The target is hydrogenase maturation factor HypA from Pseudomonadota.

Target sequence: MHELSVCLSLINQVQQHTKEQGAQRVSSIQLSVGPLSGVEIPLLKNAFSLCHKGTVAEGASLEISVPQVKVECDDCEMTSEVTPNNLTCPNCLNWRTRLIQGDELMLLRLEFALSLPINSPFKVNKPWSVK

Starting minibinder sequence: GPAASEEGATLRVRADLPRPGADPDDEPEITVAALGMSAARFRRIRRRYREARRDPRYRGIGPVALLFRVARAVLAQ

Predicted complex (target, then binder):
């Protein structure tokens, strides 16, 4: 099954990145699955429900986003958002376009969690970012 | 602990992964959020993490592992 092979490859990638971060498990996996990727999202979710067990991804949520399809026109060189079933340039109305977004399967983000045994008042703190 | 202490704190760390074809010198960004933790403790974890990131003794430790080690140490105090 195509989606099963995709899922196993995804879990391998998640494992490699989790190791690089120094973590043991992920709590959330965020994917971008293009409309033209050839991957059926419901089948991928079903494959993941079977494949995650016994891996760093066990029990993790799988979050999937669907990017817009974008083409670049060979004539006017504009980049345009189009539908997956009509890659015609909306400016020139010609068929000579090149797909620049919409066929990817991409691991975007991983989330890791640490639960701590402390007696603190409930607080939601402002996130911070660092490289 | 006491029955009123059934809620624990949670640190959530989100790591943005590099896109294919991205500059190999770009390091992934992490975003850290805390639930069930005082702002003072969260700020102390942030400060100690930044210090540890610059400390050569922790070179080679992944950023999530380092953050979790720092968080455990701060909360043990």
């Amino acid at each position: 099954m195509h989606e099963l092979s995709v899922c196993l490859s995804l879990i391998n990638q998640v494992q490699q990145h989790t190791k690089e971060q120094g973590a043991q498990r992920v709590s959330s996996i965020q994917l971008s699955v293009g409309p033209l990727s050839g991957v059926e999202i419901p089948l991928l979710k079903n494959a993941f429900s079977l494949c995650h067990k016994g891996t760093v991804a066990e029990g993790a949520s799988l979050e999937i986003s669907v990017p817009q399809v974008k083409v670049e026109c060979d004539d006017c060189e504009m980049t345009s958002e189009v539908t997956p079933n009509n890659l015609t340039c909306p400016n020139c109305l010609n068929w000579r376009t090149r797909l620049i977004q919409g066929d990817e399967l991409m691991l975007l983000r991983l989330e890791f969690a640490l639960s701590l045994p402390i007696n603190s008042p409930f607080k939601v703190n402002k996130p911070w970012s660092v490289k | 602990g006491p029955a009123a202490s059934e809620e624990g704190a949670t640190l959530r760390v989100r790591a943005d992964l590099p896109r294919p074809g991205a500059d190999p010198d770009d390091e992934p960004e992490i975003t850290v959020a805390a639930l069930g933790m005082s702002a003072a403790r969260f700020r102390r974890i942030r400060r100690r993490y930044r210090e540890a990131r610059r400390d050569p003794r922790y070179r080679g430790i992944g950023p999530v592992a380092l953050l979790f080690r720092v968080a455990r140490a701060v909360l043990a105090q």

All structures and effects on binding described here are computed predictions, not laboratory measurements.

## Trial 1: Val32 and Phe42

The binder takes two replacements, Val32 to Ile and Phe42 to Asn. Both original residues lie against target Trp128, and Phe42 also touches Asn125. Think of the pair as neutral for predicted binding; the starting sequence remains the working design. Ile32 keeps valine's contacts, while Asn42 hydrogen-bonds to Trp128, perhaps offsetting the lost aromatic packing.

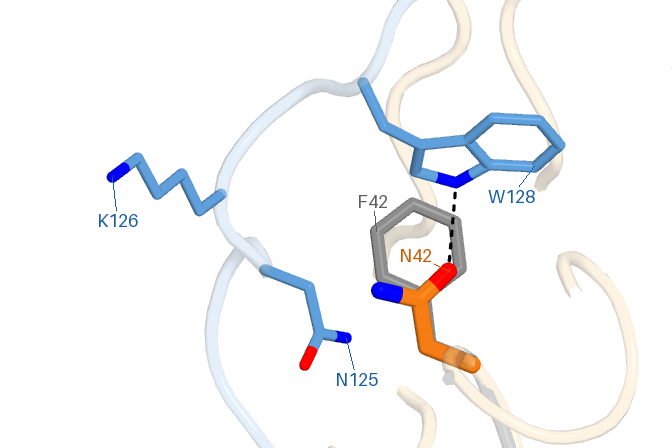
Phe42 to Asn beside target Asn125, Lys126 and Trp128, with the old side chain gray, the new one orange and target residues blue. Here and below, any dashes link polar atoms that lie close in one sampled model; the text follows the consensus of the predictions, so the two can differ.

## Trial 2: Three arginines

Arg12 to His, Arg14 to Glu and Arg72 to His alter binder residues touching target Glu111, Arg109 and Leu114, respectively. The predicted outcome is a loss of binding. His12 hydrogen-bonds to Glu111 and His72 keeps its contact, but Glu14 sits close to Glu111, so repulsion between carboxylates may contribute.

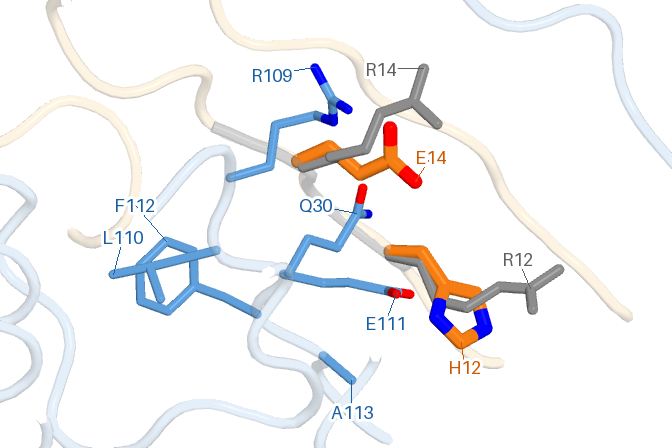
Arg14 to Glu and Arg12 to His near target Arg109 and Glu111.

## Trial 3: Leu17, Thr31 and Val64

The replacements are Leu17 to His, Thr31 to Ser and Val64 to Ile. The loop leucine nestles among target His17, Leu107, Leu108 and Leu110; the threonine bonds to target Ser129; the valine meets target Gln21, Ala23 and Phe112. This form is predicted to perform far worse than the working design. It docks differently, with Ser31 bonding to another target strand and the new histidine lacking a stable partner. Losing a hydrophobic anchor is one plausible cause.

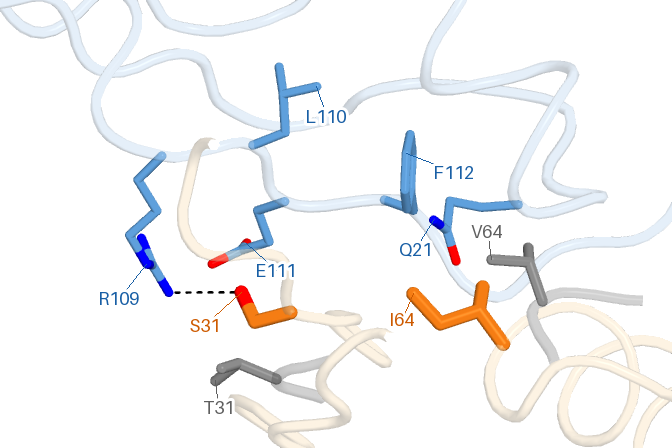
Thr31 to Ser and Val64 to Ile near target Gln21, Arg109 and Phe112, with the old binder laid onto the new pose.

## Trial 4: Ala9, Phe42 and Arg53

Binder Ala9 touches target Leu116 and Ile118, Phe42 touches Asn125 and Trp128, and Arg53 bonds to the backbone of target Lys131. Ala9 to Asp, Phe42 to Leu and Arg53 to Thr: a worse predicted binder. Leu42 and Thr53 both disengage, while Asp9 keeps its contacts but brings charge to a hydrophobic patch. Any of these could be costly.

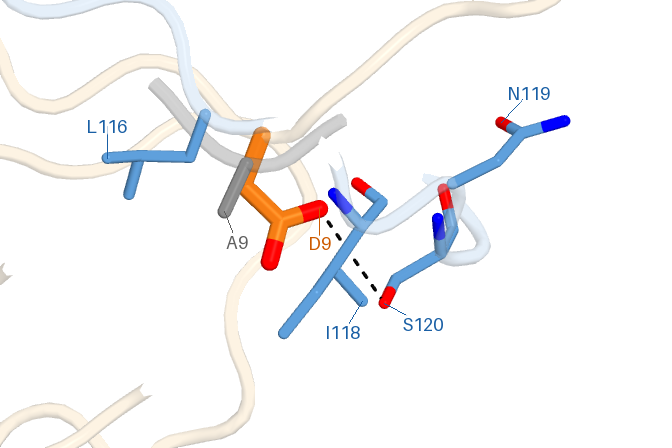
Ala9 to Asp beside target Leu116 and Ile118.

## Trial 5: Pro2 and Ile30

Pro2 to Glu changes a loop residue with no lasting contact; Ile30 to Lys changes one in the binder's second strand, paired with target Val130. Think of this as a large downgrade to predicted binding. No reliable pose emerges, so I can only suspect that lysine's charge sits badly in a hydrophobic position.

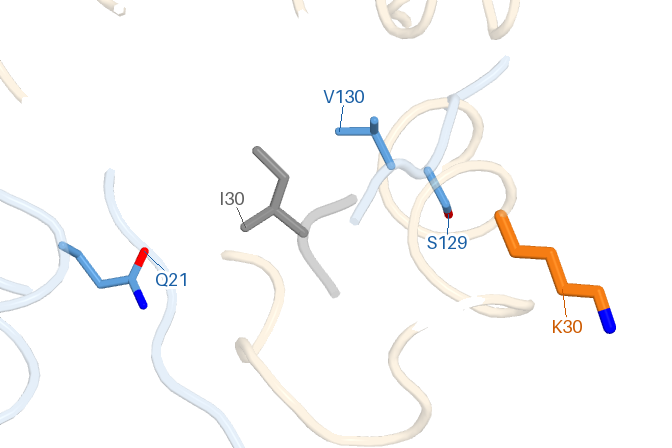
Ile30 to Lys, laid onto the earlier pose near target Gln21, Ser129 and Val130.

## Trial 6: Leu35

Leu35 to Glu comes at the end of the second strand, where leucine rests on target Phe122 and Val124. The outcome is a predicted gain in binding, and this becomes the working design. Glu35 only grazes Val124; elsewhere, binder Val13 picks up target Phe112 and some other contacts lapse. The contacts do not readily explain the gain.

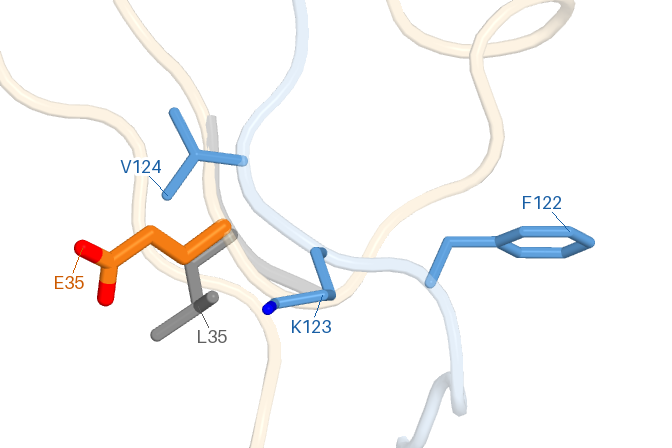
Leu35 to Glu beside target Phe122, Lys123 and Val124.

## Trial 7: Ala9 and Phe68

Ala9 to Asn alters a first-strand residue paired with target Leu116 and Ile118, and Phe68 to Trp enlarges a second-helix ring spanning target Phe112, Ala113 and Leu114. In the model, this form performs worse than the working design. Asn9 retains only Leu116, and Trp68 only Leu114. Both may be too bulky for their sites.

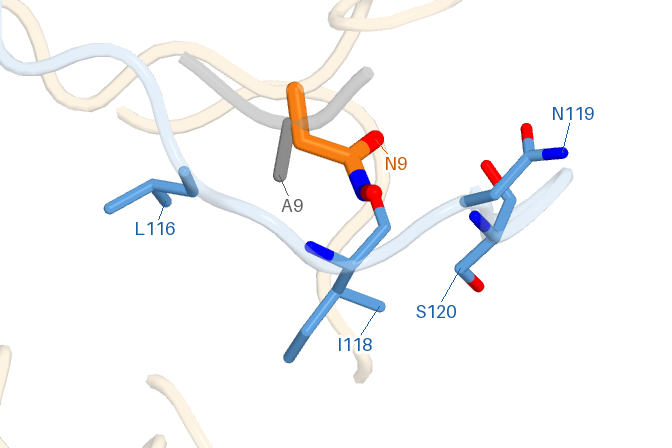
Ala9 to Asn near target Leu116 and Ile118.

## Trial 8: Gly36, Arg46 and Ile61

Binder Gly36 skims the target loop around Phe122, Arg46 leans on target Trp128, and Ile61 has no regular partner. Gly36 to Val, Arg46 to Glu and Ile61 to Leu: a much worse predicted binder. Their own contacts change little, but binder Pro63 loses its packing and Val64 its backbone bond with target Gln21. Valine might restrict a loop that needs glycine's flexibility, though nothing isolates it.

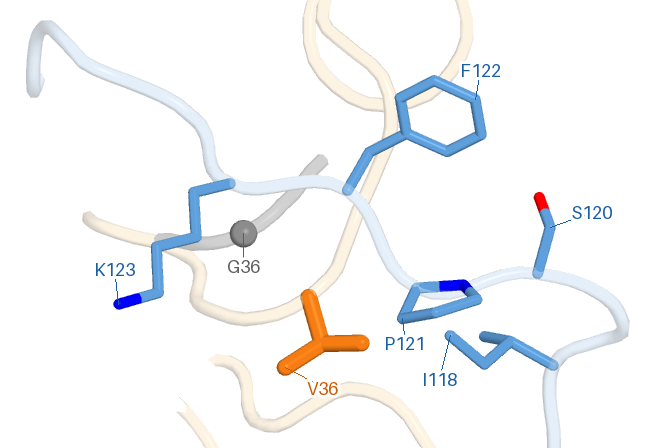
Gly36 to Val near target Pro121, Phe122 and Lys123.

## Trial 9: Met37, Arg46 and Val64

Met37 to Phe, in a loop lightly touching target Leu116 and Phe122, joins Arg46 to Glu at target Trp128 and Val64 to Ile at target Gln21, Ala23 and Phe112. Think of the set as a downgrade to modelled binding. Phe37 settles against Leu116, but Glu46 leaves Trp128 and Ile64 loses Ala23. Those losses may outweigh the added packing.

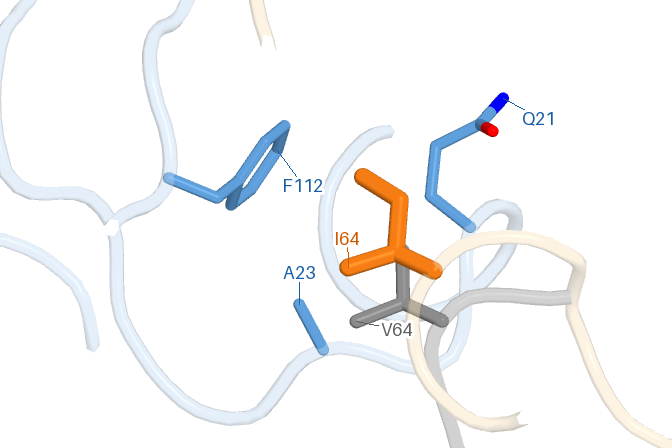
Val64 to Ile among target Gln21, Ala23 and Phe112.

## Trial 10: Ile30, Met37 and Val64

Met37 to Phe and Val64 to Ile recur at the same sites, now with Ile30 to Pro, where the binder's backbone pairs with target Val130. The computed outcome is a large loss of binding. The binder cannot be placed with confidence. Proline lacks an amide hydrogen and fits strands poorly, so it may disrupt the binder's sheet.

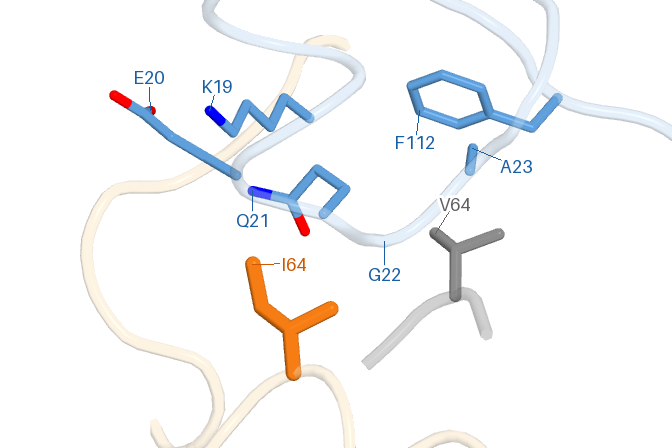
Val64 to Ile, laid onto the earlier pose near target Gln21, Ala23 and Phe112.

## Trial 11: Gly8 and Leu11

Gly8 to Phe and Leu11 to Ile fall in the first strand, where glycine brushes target Leu116 and Ile118 and leucine pairs with target Leu114. This form is predicted to outperform the working design, and both replacements carry forward. Phe8 covers target Ser115, Leu116 and Pro117, Ile11 keeps the pairing, and binder Glu7 gains a backbone bond to Ile118. Added packing and isoleucine's preference for strands could both help.

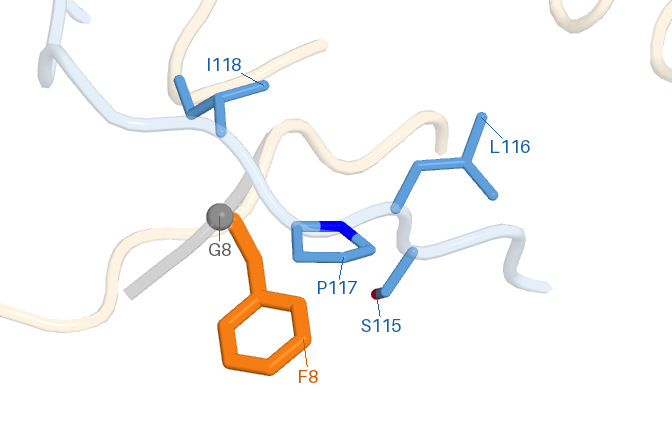
Gly8 to Phe beside target Ser115, Leu116 and Pro117.

## Trial 12: Ala15 and Met37

Binder Ala15 pairs with target Leu110, and the Met37 backbone now bonds to target Asn125. Ala15 to Tyr with Met37 to Asn: a far worse binder in the prediction. Tyr15 adds contacts with target His17, Gln21 and Phe112, while Asn37 loses the Asn125 bond. The loop change may dominate, or tyrosine may crowd its site.

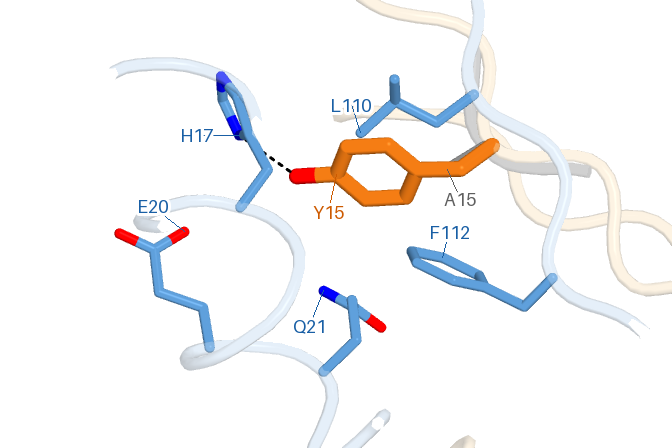
Ala15 to Tyr among target His17, Gln21, Leu110 and Phe112.

## Trial 13: Met37

Met37 to Lys changes only that loop residue, with its backbone bond to target Asn125. Think of it as a major downgrade to expected binding. Lys37 bonds to target Pro121 instead, and binder Ser38 comes off target Phe122. Methionine probably helps position this loop, consistent with the losses in trials containing Phe37 or Asn37.

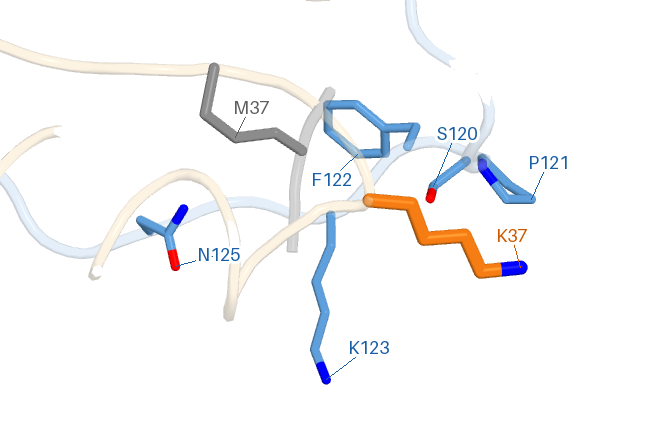
Met37 to Lys near target Pro121, Phe122 and Asn125.

## Trial 14: Arg12, Arg14 and Arg46

Arg12 to Leu, Arg14 to Ser and Arg46 to Ser remove side chains touching target Glu111, Arg109 and Trp128, respectively. The outcome is a loss of predicted binding. Leu12 reaches target Ala113, and Ser14 bonds to Glu111 while removing a like charge beside Arg109. However, Ser46 loses Trp128 and binder Ile30 unpairs from target Val130, which may cost more.

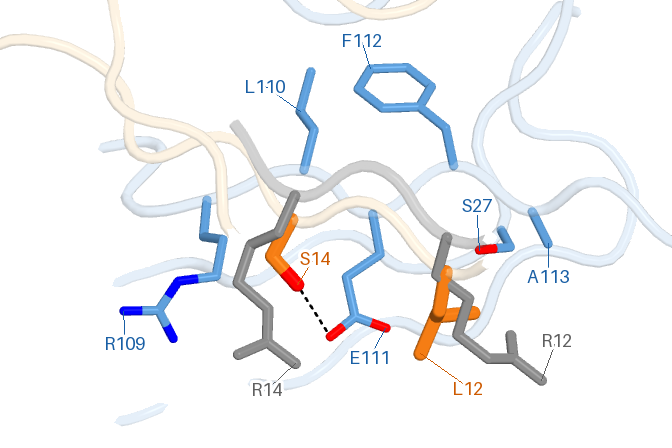
Arg14 to Ser and Arg12 to Leu near target Arg109, Glu111 and Ala113.

## Trial 15: Glu7

Glu7 to Asn alters a loop residue that touches target Pro121 and shares a backbone bond with target Ile118. This form is predicted to perform on a par with the working design, which stays unchanged. Asn7 keeps the bond but loses Pro121, suggesting that this packing matters little.

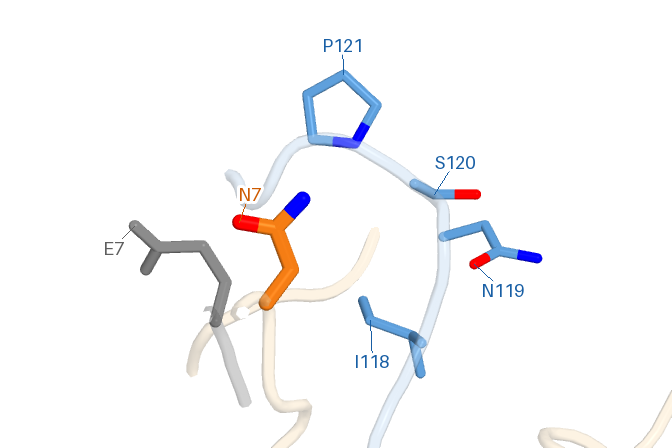
Glu7 to Asn near target Ile118 and Pro121.

## Trial 16: Thr31

Binder Thr31, in the second strand, now makes only glancing contact with target Pro127, Trp128 and Ser129. Thr31 to Asp: a far worse modelled binder. Asp31 finds no stable partner, binder Ala34 unpairs from target Asn125, and Ser38 leaves target Phe122. Branched threonine may support the strand better than aspartate or the earlier serine.

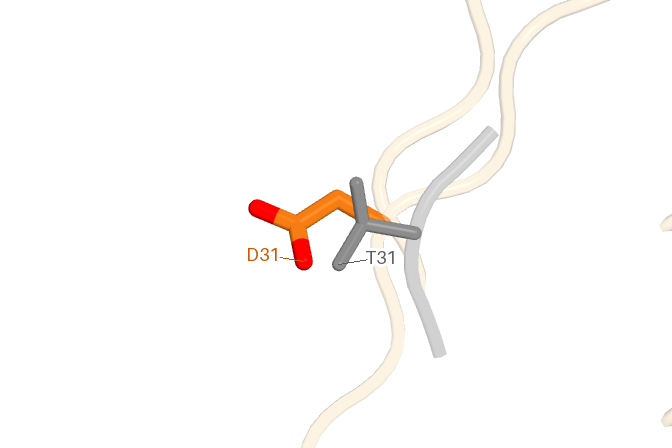
Thr31 to Asp, with the old binder laid onto the new pose and no target residue near enough to draw.

## Trial 17: Glu7, Ile30 and Leu67

Glu7 to Arg and Ile30 to Leu alter residues paired with target Ile118 and Val130, while Leu67 to Glu alters one just reaching target Trp128. Think of the trio as an upgrade to predicted binding; all three are kept. Arg7 holds its backbone bond, but the pose shifts: Leu30 leaves Val130, Glu67 has no persistent contact, and binder Val32 releases Trp128. That tryptophan now lies against the binder's helices, possibly a better seat, though no single replacement can be credited.

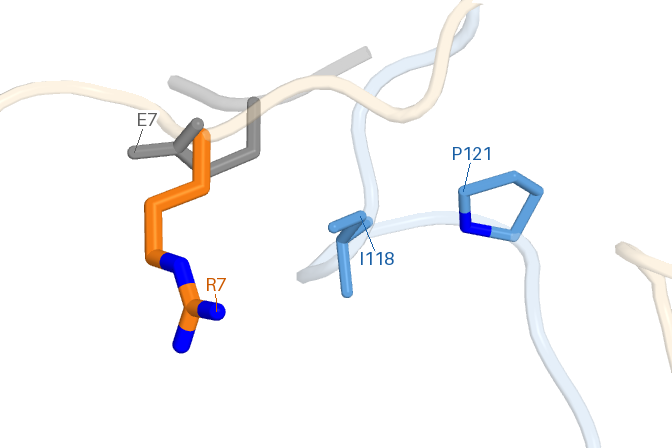
Glu7 to Arg beside target Ile118 and Pro121.

## What HypA wants from a binder

The best design comes from trial 17 and is predicted to bind far better than the start. It carries Glu7 to Arg, Gly8 to Phe, Leu11 to Ile, Ile30 to Leu, Leu35 to Glu and Leu67 to Glu.

Final sequence: GPAASERFATIRVRADLPRPGADPDDEPELTVAAEGMSAARFRRIRRRYREARRDPRYRGIGPVALEFRVARAVLAQ

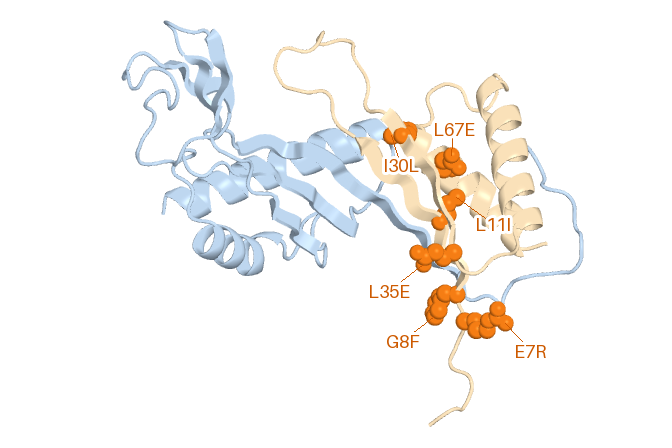
The final complex, with the target pale blue, the binder pale orange and side chains that differ from the start as orange spheres.

The predictions favor extended backbone pairing, with binder positions 7, 9, 11, 13, 15 and 17 running along the target from Ile118 to Leu108. Along it they favor an aromatic at 8 together with isoleucine at 11, small alanines at 9 and 15, and hydrophobic Leu17. Binder Arg12 adds a salt bridge to target Glu111.

The second helix supplies hydrophobic packing: Val64 against target Gln21, Ala23 and Phe112, Phe68 across target Phe112 to Leu114, and Leu75 on target Leu116. In the final pose, binder Arg48, Ala52, Val70 and Ala73 hold target Trp128.

Single replacements support glutamate at binder position 35 and argue against Asp31 and Lys37, although all were modelled before the pose shifted. Less certainly, since they came in combinations, the predictions disfavor lysine or proline at 30, polar residues at 9, an acid at 14, extra bulk at 15, 36, 64 or 68, and the loss of Arg46.